# Fitting a minibinder to a YbaK domain protein

How do you grip a surface that mixes greasy side chains, exposed backbone and negative charge? A binder has to cover the nonpolar parts while supplying partners for any polar groups it cuts off from water. That is the problem posed by this site on a YbaK/proline--tRNA ligase associated domain protein from Megasphaera. All structures and changes in binding here are computed, with none measured.

Target: MHTIKLLNVCITGAIIISVKGIKHKGEFNMTADKVRLFFAGKGLADRITVRDKVSDTAEHSAAVIGCDIGQIAKTLSFLQDGKVVIILMSGEAKVDNKKYQHQFGMKSKMVPFAQVEDVTGYAPGAVSPYLLKAGTEVYLDVSLQRYQVLYTAAGSLNSTVRLTMDELLDCTNAKGFVDVCKNWQPAAIAAS

Starting 64-residue minibinder: QPLRDFSIPQLERFIRRMRRRVRRDRRAGDDRQYQQDKSELAWAEYLLRRKRRRAAEASGGPAS

In silico complex, binder last:
């Protein structure tokens, strides 16, 4: 496979070689390194897998990992009354606007793509629920309760971390569960 | 007091009350309260299961 448009800048994780006034290196590697150190401090660094290829969708991540798409805990960020709220949900799940509004008392408003990195500290597609800025609240959607093992991004587009629900709740300091999604089956569909 | 800090008996009582409340909300068609109470119930039920598991581990594992 040949990726033509990216060859001008080596993808050695840093797009560093292009010095034509564009600098895209450093911070991406440092963010994933910080996440790795965070998990190492918990004795969980061996749960992180770094891959050669970027994966920025739940479908692609599940295919690469070889797991059910529902085991991908995708991380979405929202704006609520001047604070940032993170909701993790199964990969096939989508926010149900009515459930969200009933739960939180306001309509859902995702952090705009252009603001994601400033707000979360992670590139779009690599948002991870760890080492978030102070004041950020984390919830897990009940769609994730169908599985004993879950996967999230681990600070970069090419890394994931494998956790149990207990580990995920502890590592994120989540405030609790919410039931705000649609497009998933309430019983573990096939526990596959 | 956050639910994370409730004792097992406190969680058991809370869950019983919340289960009754969720059923009442559903029958009354109170979608907003139903949604919020259902979410908090799911959280409390998980916390109870986790606290029971951890208590069993602390008392020397499953042999007690």
């Amino acid at each position: 496979m040949h990726t033509i448009k990216l060859l001008n800048v080596c993808i050695t994780g840093a797009i560093i070689i292009s010095v034509k006034g564009i600098k895209h290196k450093g911070e991406f590697n440092m963010t994933a390194d910080k996440v790795r150190l965070f998990f190492a401090g918990k004795g969980l660094a061996d749960r992180i897998t770094v891959r050669d290829k970027v994966s920025d969708t739940a479908e692609h991540s599940a295919a690469v990992i070889g797991c059910d798409i529902g085991q991908i805990a995708k991380t979405l960020s929202f704006l609520q009354d001047g604070k940032v709220v993170i909701i993790l949900m199964s990969g096939e799940a989508k926010v149900d606007n009515k459930k969200y509004q009933h739960q939180f008392g306001m309509k859902s408003k995702m952090v705009p793509f252009a603001q994601v990195e400033d707000v979360t500290g992670y590139a779009p597609g690599a948002v991870s629920p760890y080492l978030l800025k102070a004041g950020t609240e984390v919830y897990l959607d009940v769609s994730l309760q169908r599985y004993q093992v879950l996967y999230t991004a681990a600070g970069s587009l090419n890394s994931t971390v494998r956790l149990t629900m207990d580990e995920l709740l502890d590592c994120t300091n989540a405030k609790g569960f919410v039931d705000v999604c649609k497009n998933w089956q309430p019983a573990a569909i096939a526990a596959s | 007091q956050p639910l994370r800090d409730f004792s097992i008996p406190q969680l058991e009582r809370f869950i019983r009350r919340m289960r009754r409340r969720v059923r009442r909300d559903r029958r009354a068609g109170d979608d907003r309260q139903y949604q919020q109470d259902k979410s908090e119930l799911a959280w409390a039920e998980y916390l109870l299961r986790r606290k029971r598991r951890r208590a069993a581990e602390a008392s020397g594992g499953p042999a007690s």

The binder meets the target mainly through its second helix, plus Arg4 in the N-terminal loop. Mutations always refer to the binder, and each candidate is built on, and compared with, the best design so far.

## The N-terminal loop and the length of helix 2

First, R4K+R32G+Q36I, which is predicted to bind more loosely than the starting design. Binder Arg4 hydrogen-bonds to the backbone of target Ala174, whereas lysine only grazes target Asn173. Glycine gives up most of Arg32's contact with target His102. Isoleucine still rests against target Gln103, but cannot reproduce Gln36's hydrogen bonds to the backbone of His102 and Gln103. Any of these losses could matter.

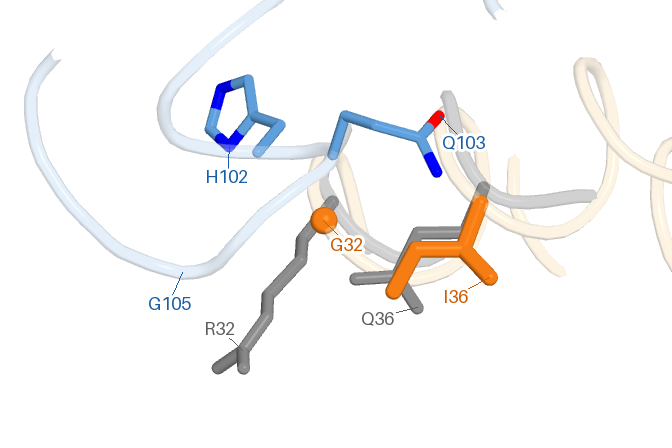
Q36I and R32G near target His102, Gln103 and Gly105, with old side chains in gray, new ones in orange and target residues in blue. Throughout, dashed lines are the polar contacts of just the one model drawn; the description keeps to bonds found in a majority of the models.

With R4H+Q35S+R53K, recognition of the target is predicted to deteriorate sharply. The original residues bond to the target's Ala174 backbone, Asp179 backbone and Asp166 side chain, respectively, and Gln35 also lies against target Lys99, His102 and Gln103. The candidate cannot be placed reliably on the target, so there are no new contacts to tell us which mutation is responsible.

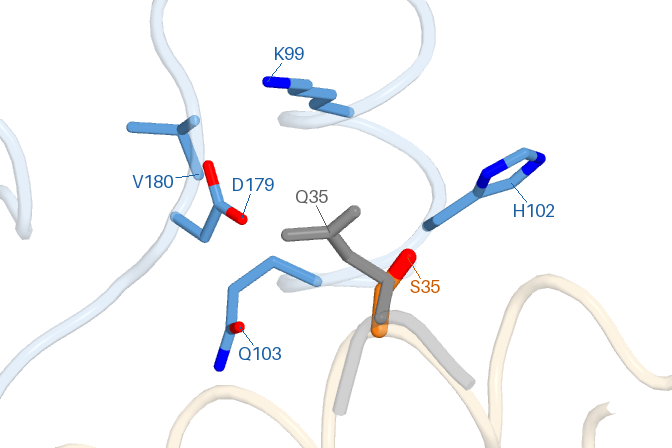
Q35S with target Lys99, His102, Gln103 and Asp179.

Let's talk about D31S+W43T+R50N, which is expected to hurt binding. Serine keeps Asp31's contact with target His102. Threonine finds a hydrogen bond to the backbone of target Phe177, but abandons Trp43's broad coverage of target Leu169, Lys175, Gly176 and Phe177. Asparagine hydrogen-bonds to target Asp166, while Arg50's salt bridge to target Asp170 disappears. The new bonds plausibly fail to repay the lost surface and charge pairing.

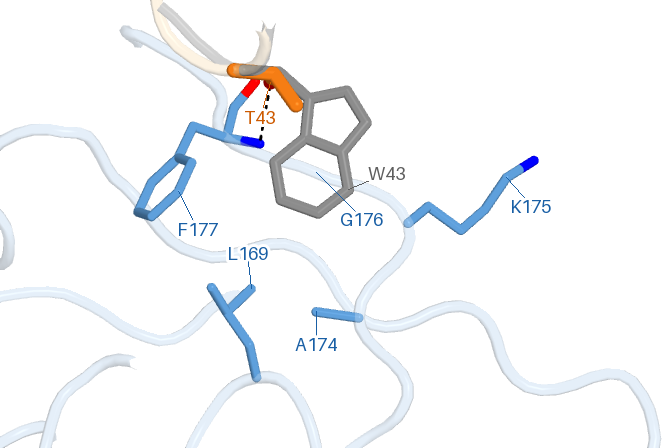
W43T beside target Leu169, Lys175, Gly176 and Phe177.

## The middle of helix 2 and its neighbours

Y46F renders the binder much less potent in the prediction. The ring still sits against target Met165, Leu169 and Phe177, but removing the hydroxyl ends the hydrogen bonding to target Asp166. Farther away, binder Gln35, Gln36 and Ser39 all lose interactions with target Gln103. In this sequence, then, the cost may reflect a wider shift in how the helix sits. We stay with the starting design.

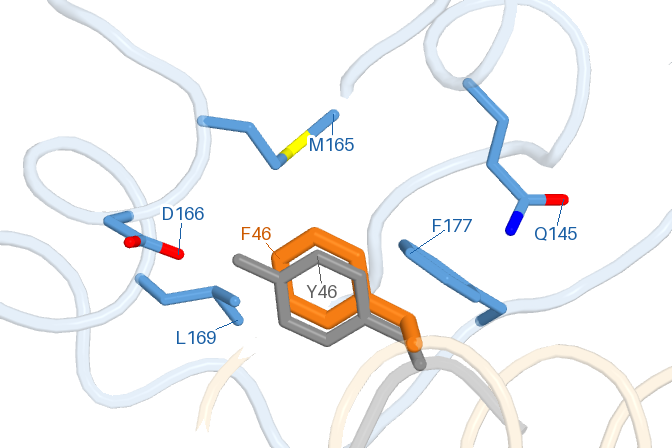
Y46F among target Met165, Asp166, Leu169 and Phe177.

Per the model, R32M+Q35H+W43F probably enhances recognition. Methionine takes over Arg32's contact with target His102. Histidine preserves Gln35's interactions and also lies against target Asp179. Phenylalanine covers the same target residues as tryptophan, without the hydrogen bond to the Lys175 backbone. Elsewhere, binder Arg4 gains contact with target Asn173, and binder Ser39 loses its bond to the Asp179 backbone.

A snugger fit could explain the gain, though no single mutation can take the credit. All three carry forward in the new best design so far.

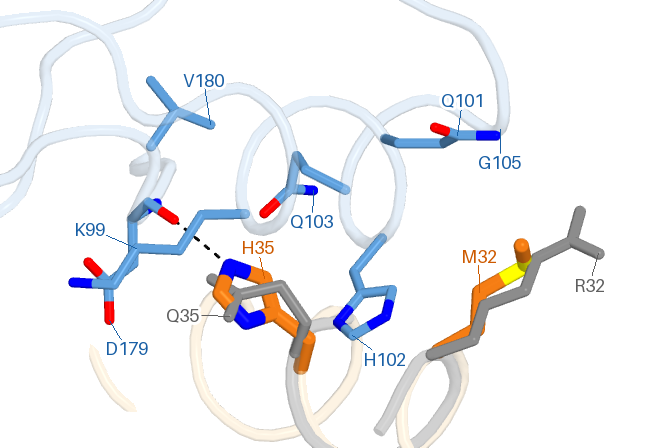
Q35H and R32M near target Lys99, His102, Gln103 and Asp179.

Next comes A42Y, whose predicted binding is about the same as that of the best design so far. Binder Ala42 only skims target Phe177, while tyrosine settles against both Phe177 and Val142. There seems to be room for a ring, but the added contact brings no clear benefit, so alanine stays.

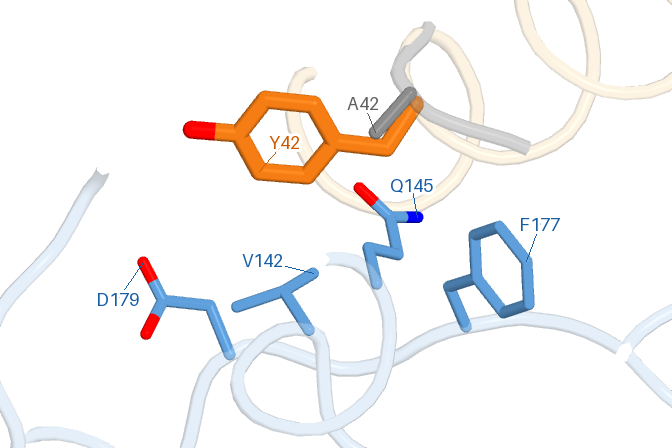
A42Y next to target Val142 and Phe177.

Make R4I+A42L+Y46F, and recognition is expected to decline. In the best design so far, binder Arg4 bonds to the backbone of target Leu169 and Ala174, pairs with Asp170 and touches Asn173. Isoleucine maintains none of this. Leu42 merely brushes target Val142, Gln145 and Phe177, and Phe46 again lacks the bonds to target Asp166. Binder Arg50 and Arg54 form new salt bridges to that aspartate, apparently without making up for the combined losses.

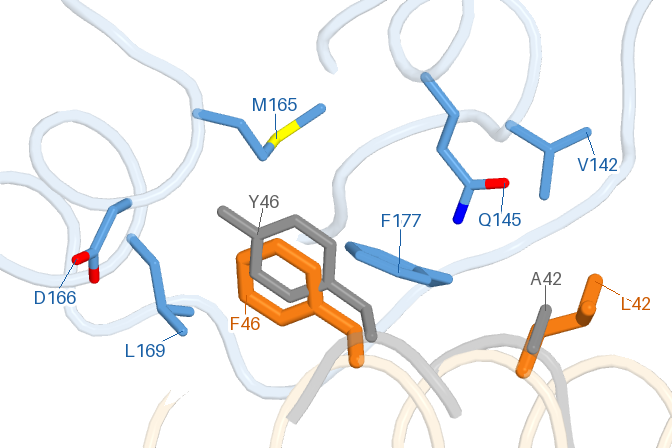
Y46F and A42L with target Val142, Gln145, Met165, Asp166, Leu169 and Phe177.

## Position 34, helix 1 and the N-terminus

Now for Y34E, which is predicted to help binding. Neither tyrosine nor glutamate at this helix 2 position keeps in contact with the target, so the contacts do not explain the result. Glutamate might stabilize the helix of this arginine-rich binder, but that is a guess. Glu34 joins the best design so far.

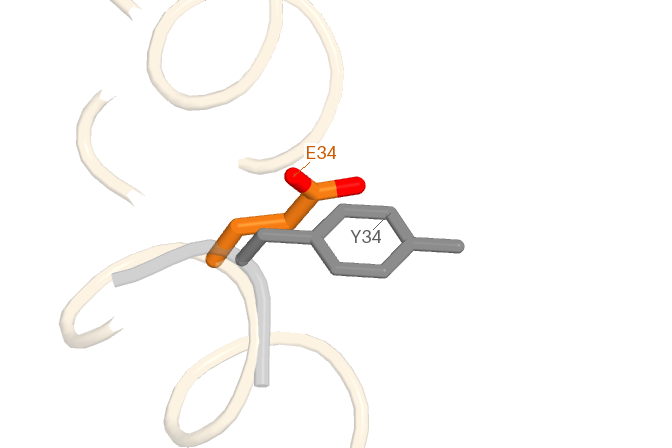
Y34E, with no target residue close enough to be drawn.

I8V leaves the binder's computed potency essentially unchanged. This helix 1 position makes no lasting target contact before or after, which fits the negligible effect of trimming a methyl group. Ile8 is kept.

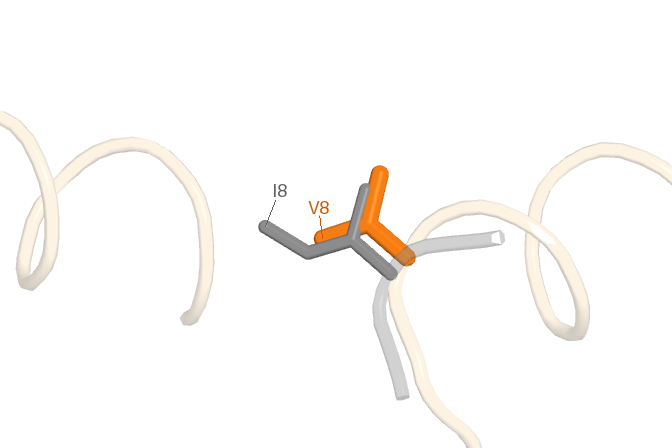
I8V, with no target residue near enough to show.

According to the model, Q1M probably leaves recognition intact. Neither the polar glutamine nor the greasier methionine engages the target consistently from the tip of the chain, and Gln1 remains.

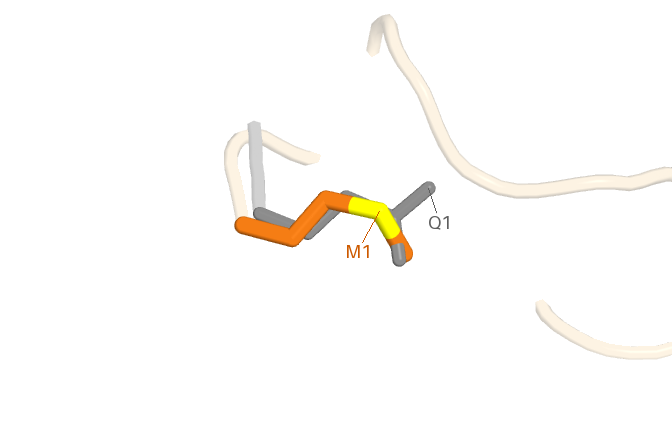
Q1M, with no target residue in drawing range.

## Arg4 and the target-facing side of helix 2

Consider R4Y, predicted to be a far looser binder than the best design so far. Tyrosine touches target Ala174 and bonds to its backbone, but loses the Leu169 backbone bond, the Asp170 salt bridge and the Asn173 contact. Arginine's charged, branched tip can serve several oxygen atoms at once. That may be why it suits this spot, and it fits the poorer predictions for the combinations containing lysine, histidine or isoleucine here.

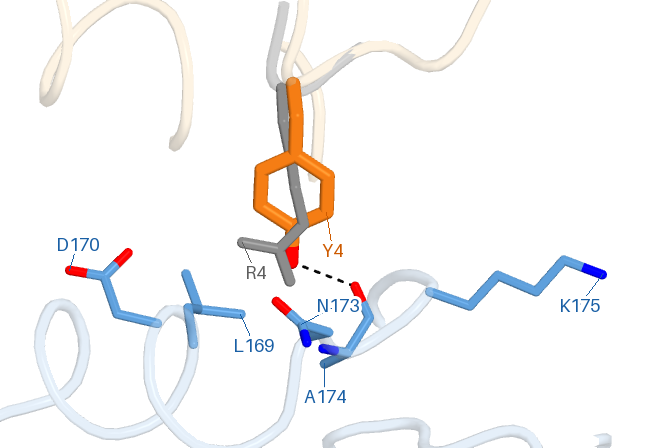
R4Y beside target Leu169, Asp170, Asn173 and Ala174.

Should S39W be made, predicted recognition falls steeply. Binder Ser39 hydrogen-bonds to target Gln103, whereas the tryptophan variant yields no trustworthy bound arrangement. A likely reading is that the large ring cannot fit where the helix runs close to the target.

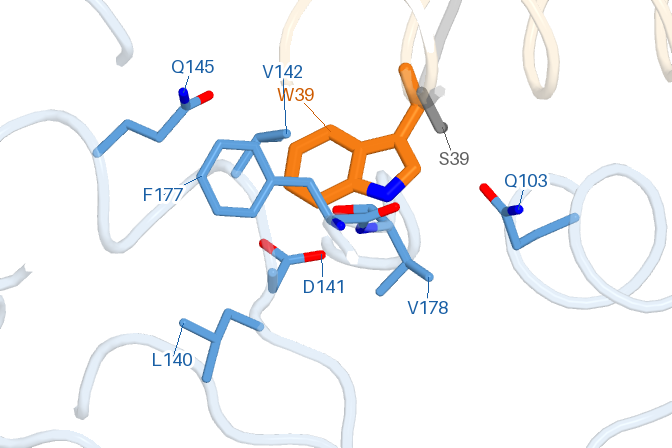
S39W laid onto the earlier design's pose, with target Gln103, Val142, Phe177 and Val178.

Turning to M32E, the prediction is that it hurts binding. Binder Met32 lies against target His102 and Gly105, and glutamate retains only the His102 contact. A flexible nonpolar chain probably covers this edge better than a carboxylate that prefers water.

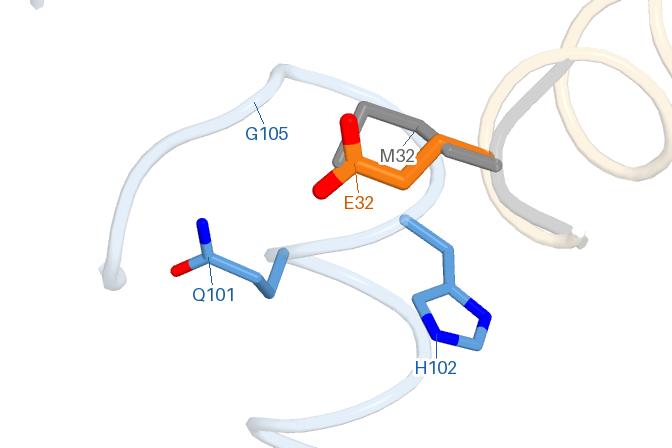
M32E near target His102 and Gly105.

S7N+D25N+S39A makes the binder less potent in the calculation. Binder positions 7 and 25 have no persistent target contacts either way. Alanine trades Ser39's bond to target Gln103 for contact with target Phe177 and Val178. Binder Arg4 and Gln36 pick up interactions with target Asn173 and His102, respectively, but Arg4 loses its Asp170 salt bridge and binder His35 slips off target Lys99 and His102. The missing serine hydroxyl is a reasonable suspect, though it is not tested alone.

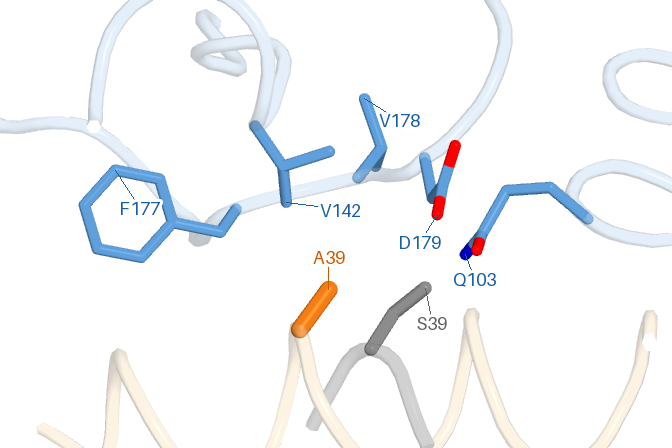
S39A with target Gln103, Phe177 and Val178.

In the model, F43Y probably impairs recognition. Both rings contact target Leu169, Lys175, Gly176 and Phe177, so the contacts offer no direct explanation. The added hydroxyl gains no hydrogen bond to the target and may be costly to pull out of water. Phe43 stays.

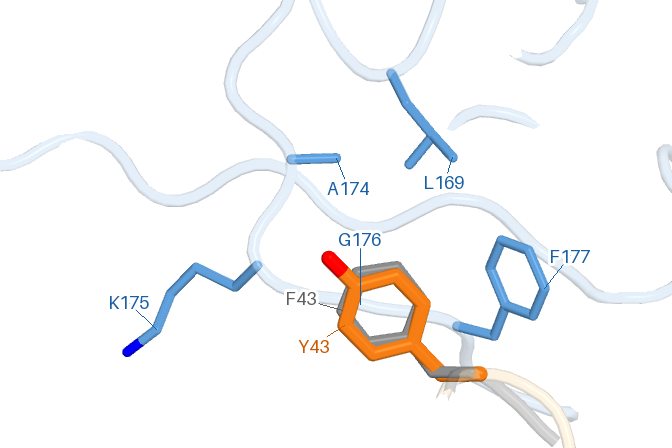
F43Y against target Leu169, Lys175, Gly176 and Phe177.

Take Y46F on the current sequence: its predicted binding is probably indistinguishable from that of the best design so far. As before, the ring holds its nonpolar contacts and the hydrogen bonds to target Asp166 vanish. This time binder Arg54 gains a salt bridge to Asp166, and the target Gln103 contacts survive. The hydroxyl's value therefore seems to depend on the rest of the binder. With no gain, Tyr46 is retained.

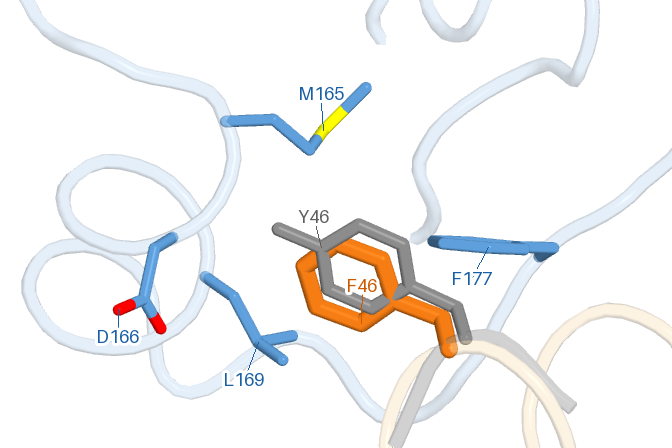
Y46F beside target Met165, Asp166, Leu169 and Phe177.

With S39D, recognition is expected to deteriorate severely. No dependable complex emerges to show what replaces serine's bond to target Gln103. Aspartate would put negative charge in a confined spot near target Asp179. Together with the tryptophan and alanine candidates, this suggests a need for something small, polar and neutral.

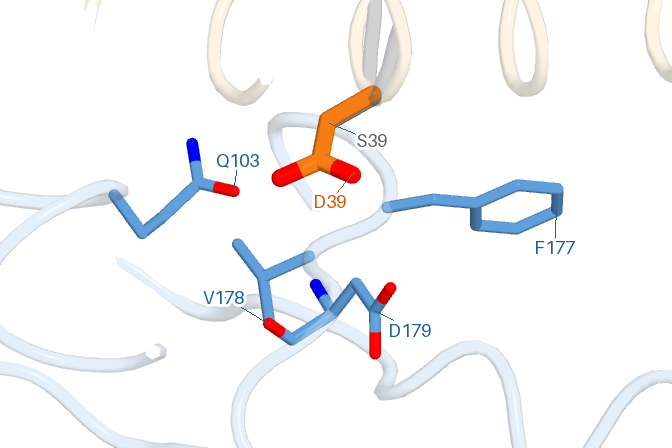
S39D laid onto the earlier design's pose, with target Gln103, Phe177, Val178 and Asp179.

Let's look at A42H, which is predicted to make no real difference to binding. Where alanine just grazes target Gln145 and Phe177, histidine contacts both and hydrogen-bonds to Gln145. Binder Arg4 also gains contact with target Leu169. As with tyrosine here, extra contacts need not mean a better design, and alanine stays.

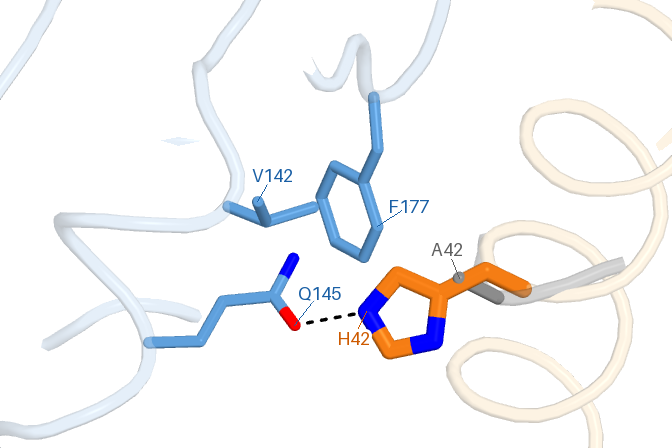
A42H near target Gln145 and Phe177.

## What the target wants

The overall best design carries R32M+Y34E+Q35H+W43F. It is predicted to bind far better than the start, with a confidently modelled interface.

Final sequence: QPLRDFSIPQLERFIRRMRRRVRRDRRAGDDMQEHQDKSELAFAEYLLRRKRRRAAEASGGPAS

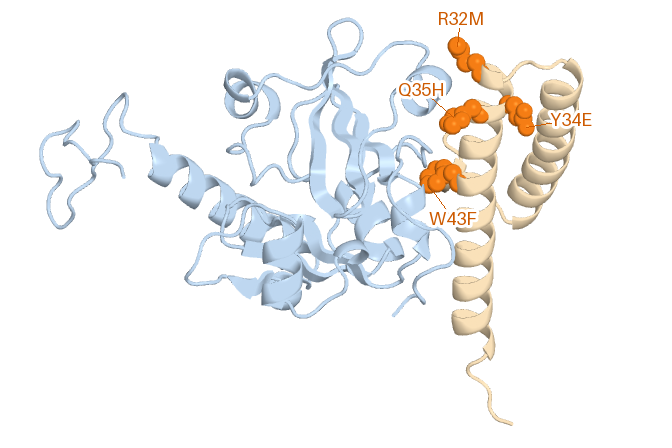
The whole final complex, with the target in pale blue, the binder in pale orange and side chains that differ from the start as orange spheres.

The predictions favor aromatic rings at binder positions 43 and 46, covering the target's Met165, Leu169 and Phe177 patch. Phenylalanine beats tyrosine at 43. At 46, tyrosine is the safer choice because it also bonds to target Asp166, although phenylalanine is tolerated in the improved sequence.

Beside that patch, they favor arginine at binder position 4, reaching the target's backbone and Asp170. Binder Arg50, Arg53 and Arg54 supply further positive charge for target Asp166 and Asp170, though none is tested individually.

Around target His102 and Gln103, the favored binder has nonpolar Met32, the ring of His35, backbone-bonding Gln36 and small, polar Ser39. Glu34 helps the prediction without steady target contact, while enlarging position 42 earns nothing clear. Avoid bulk or negative charge at 39, glutamate at 32, and replacing Arg4.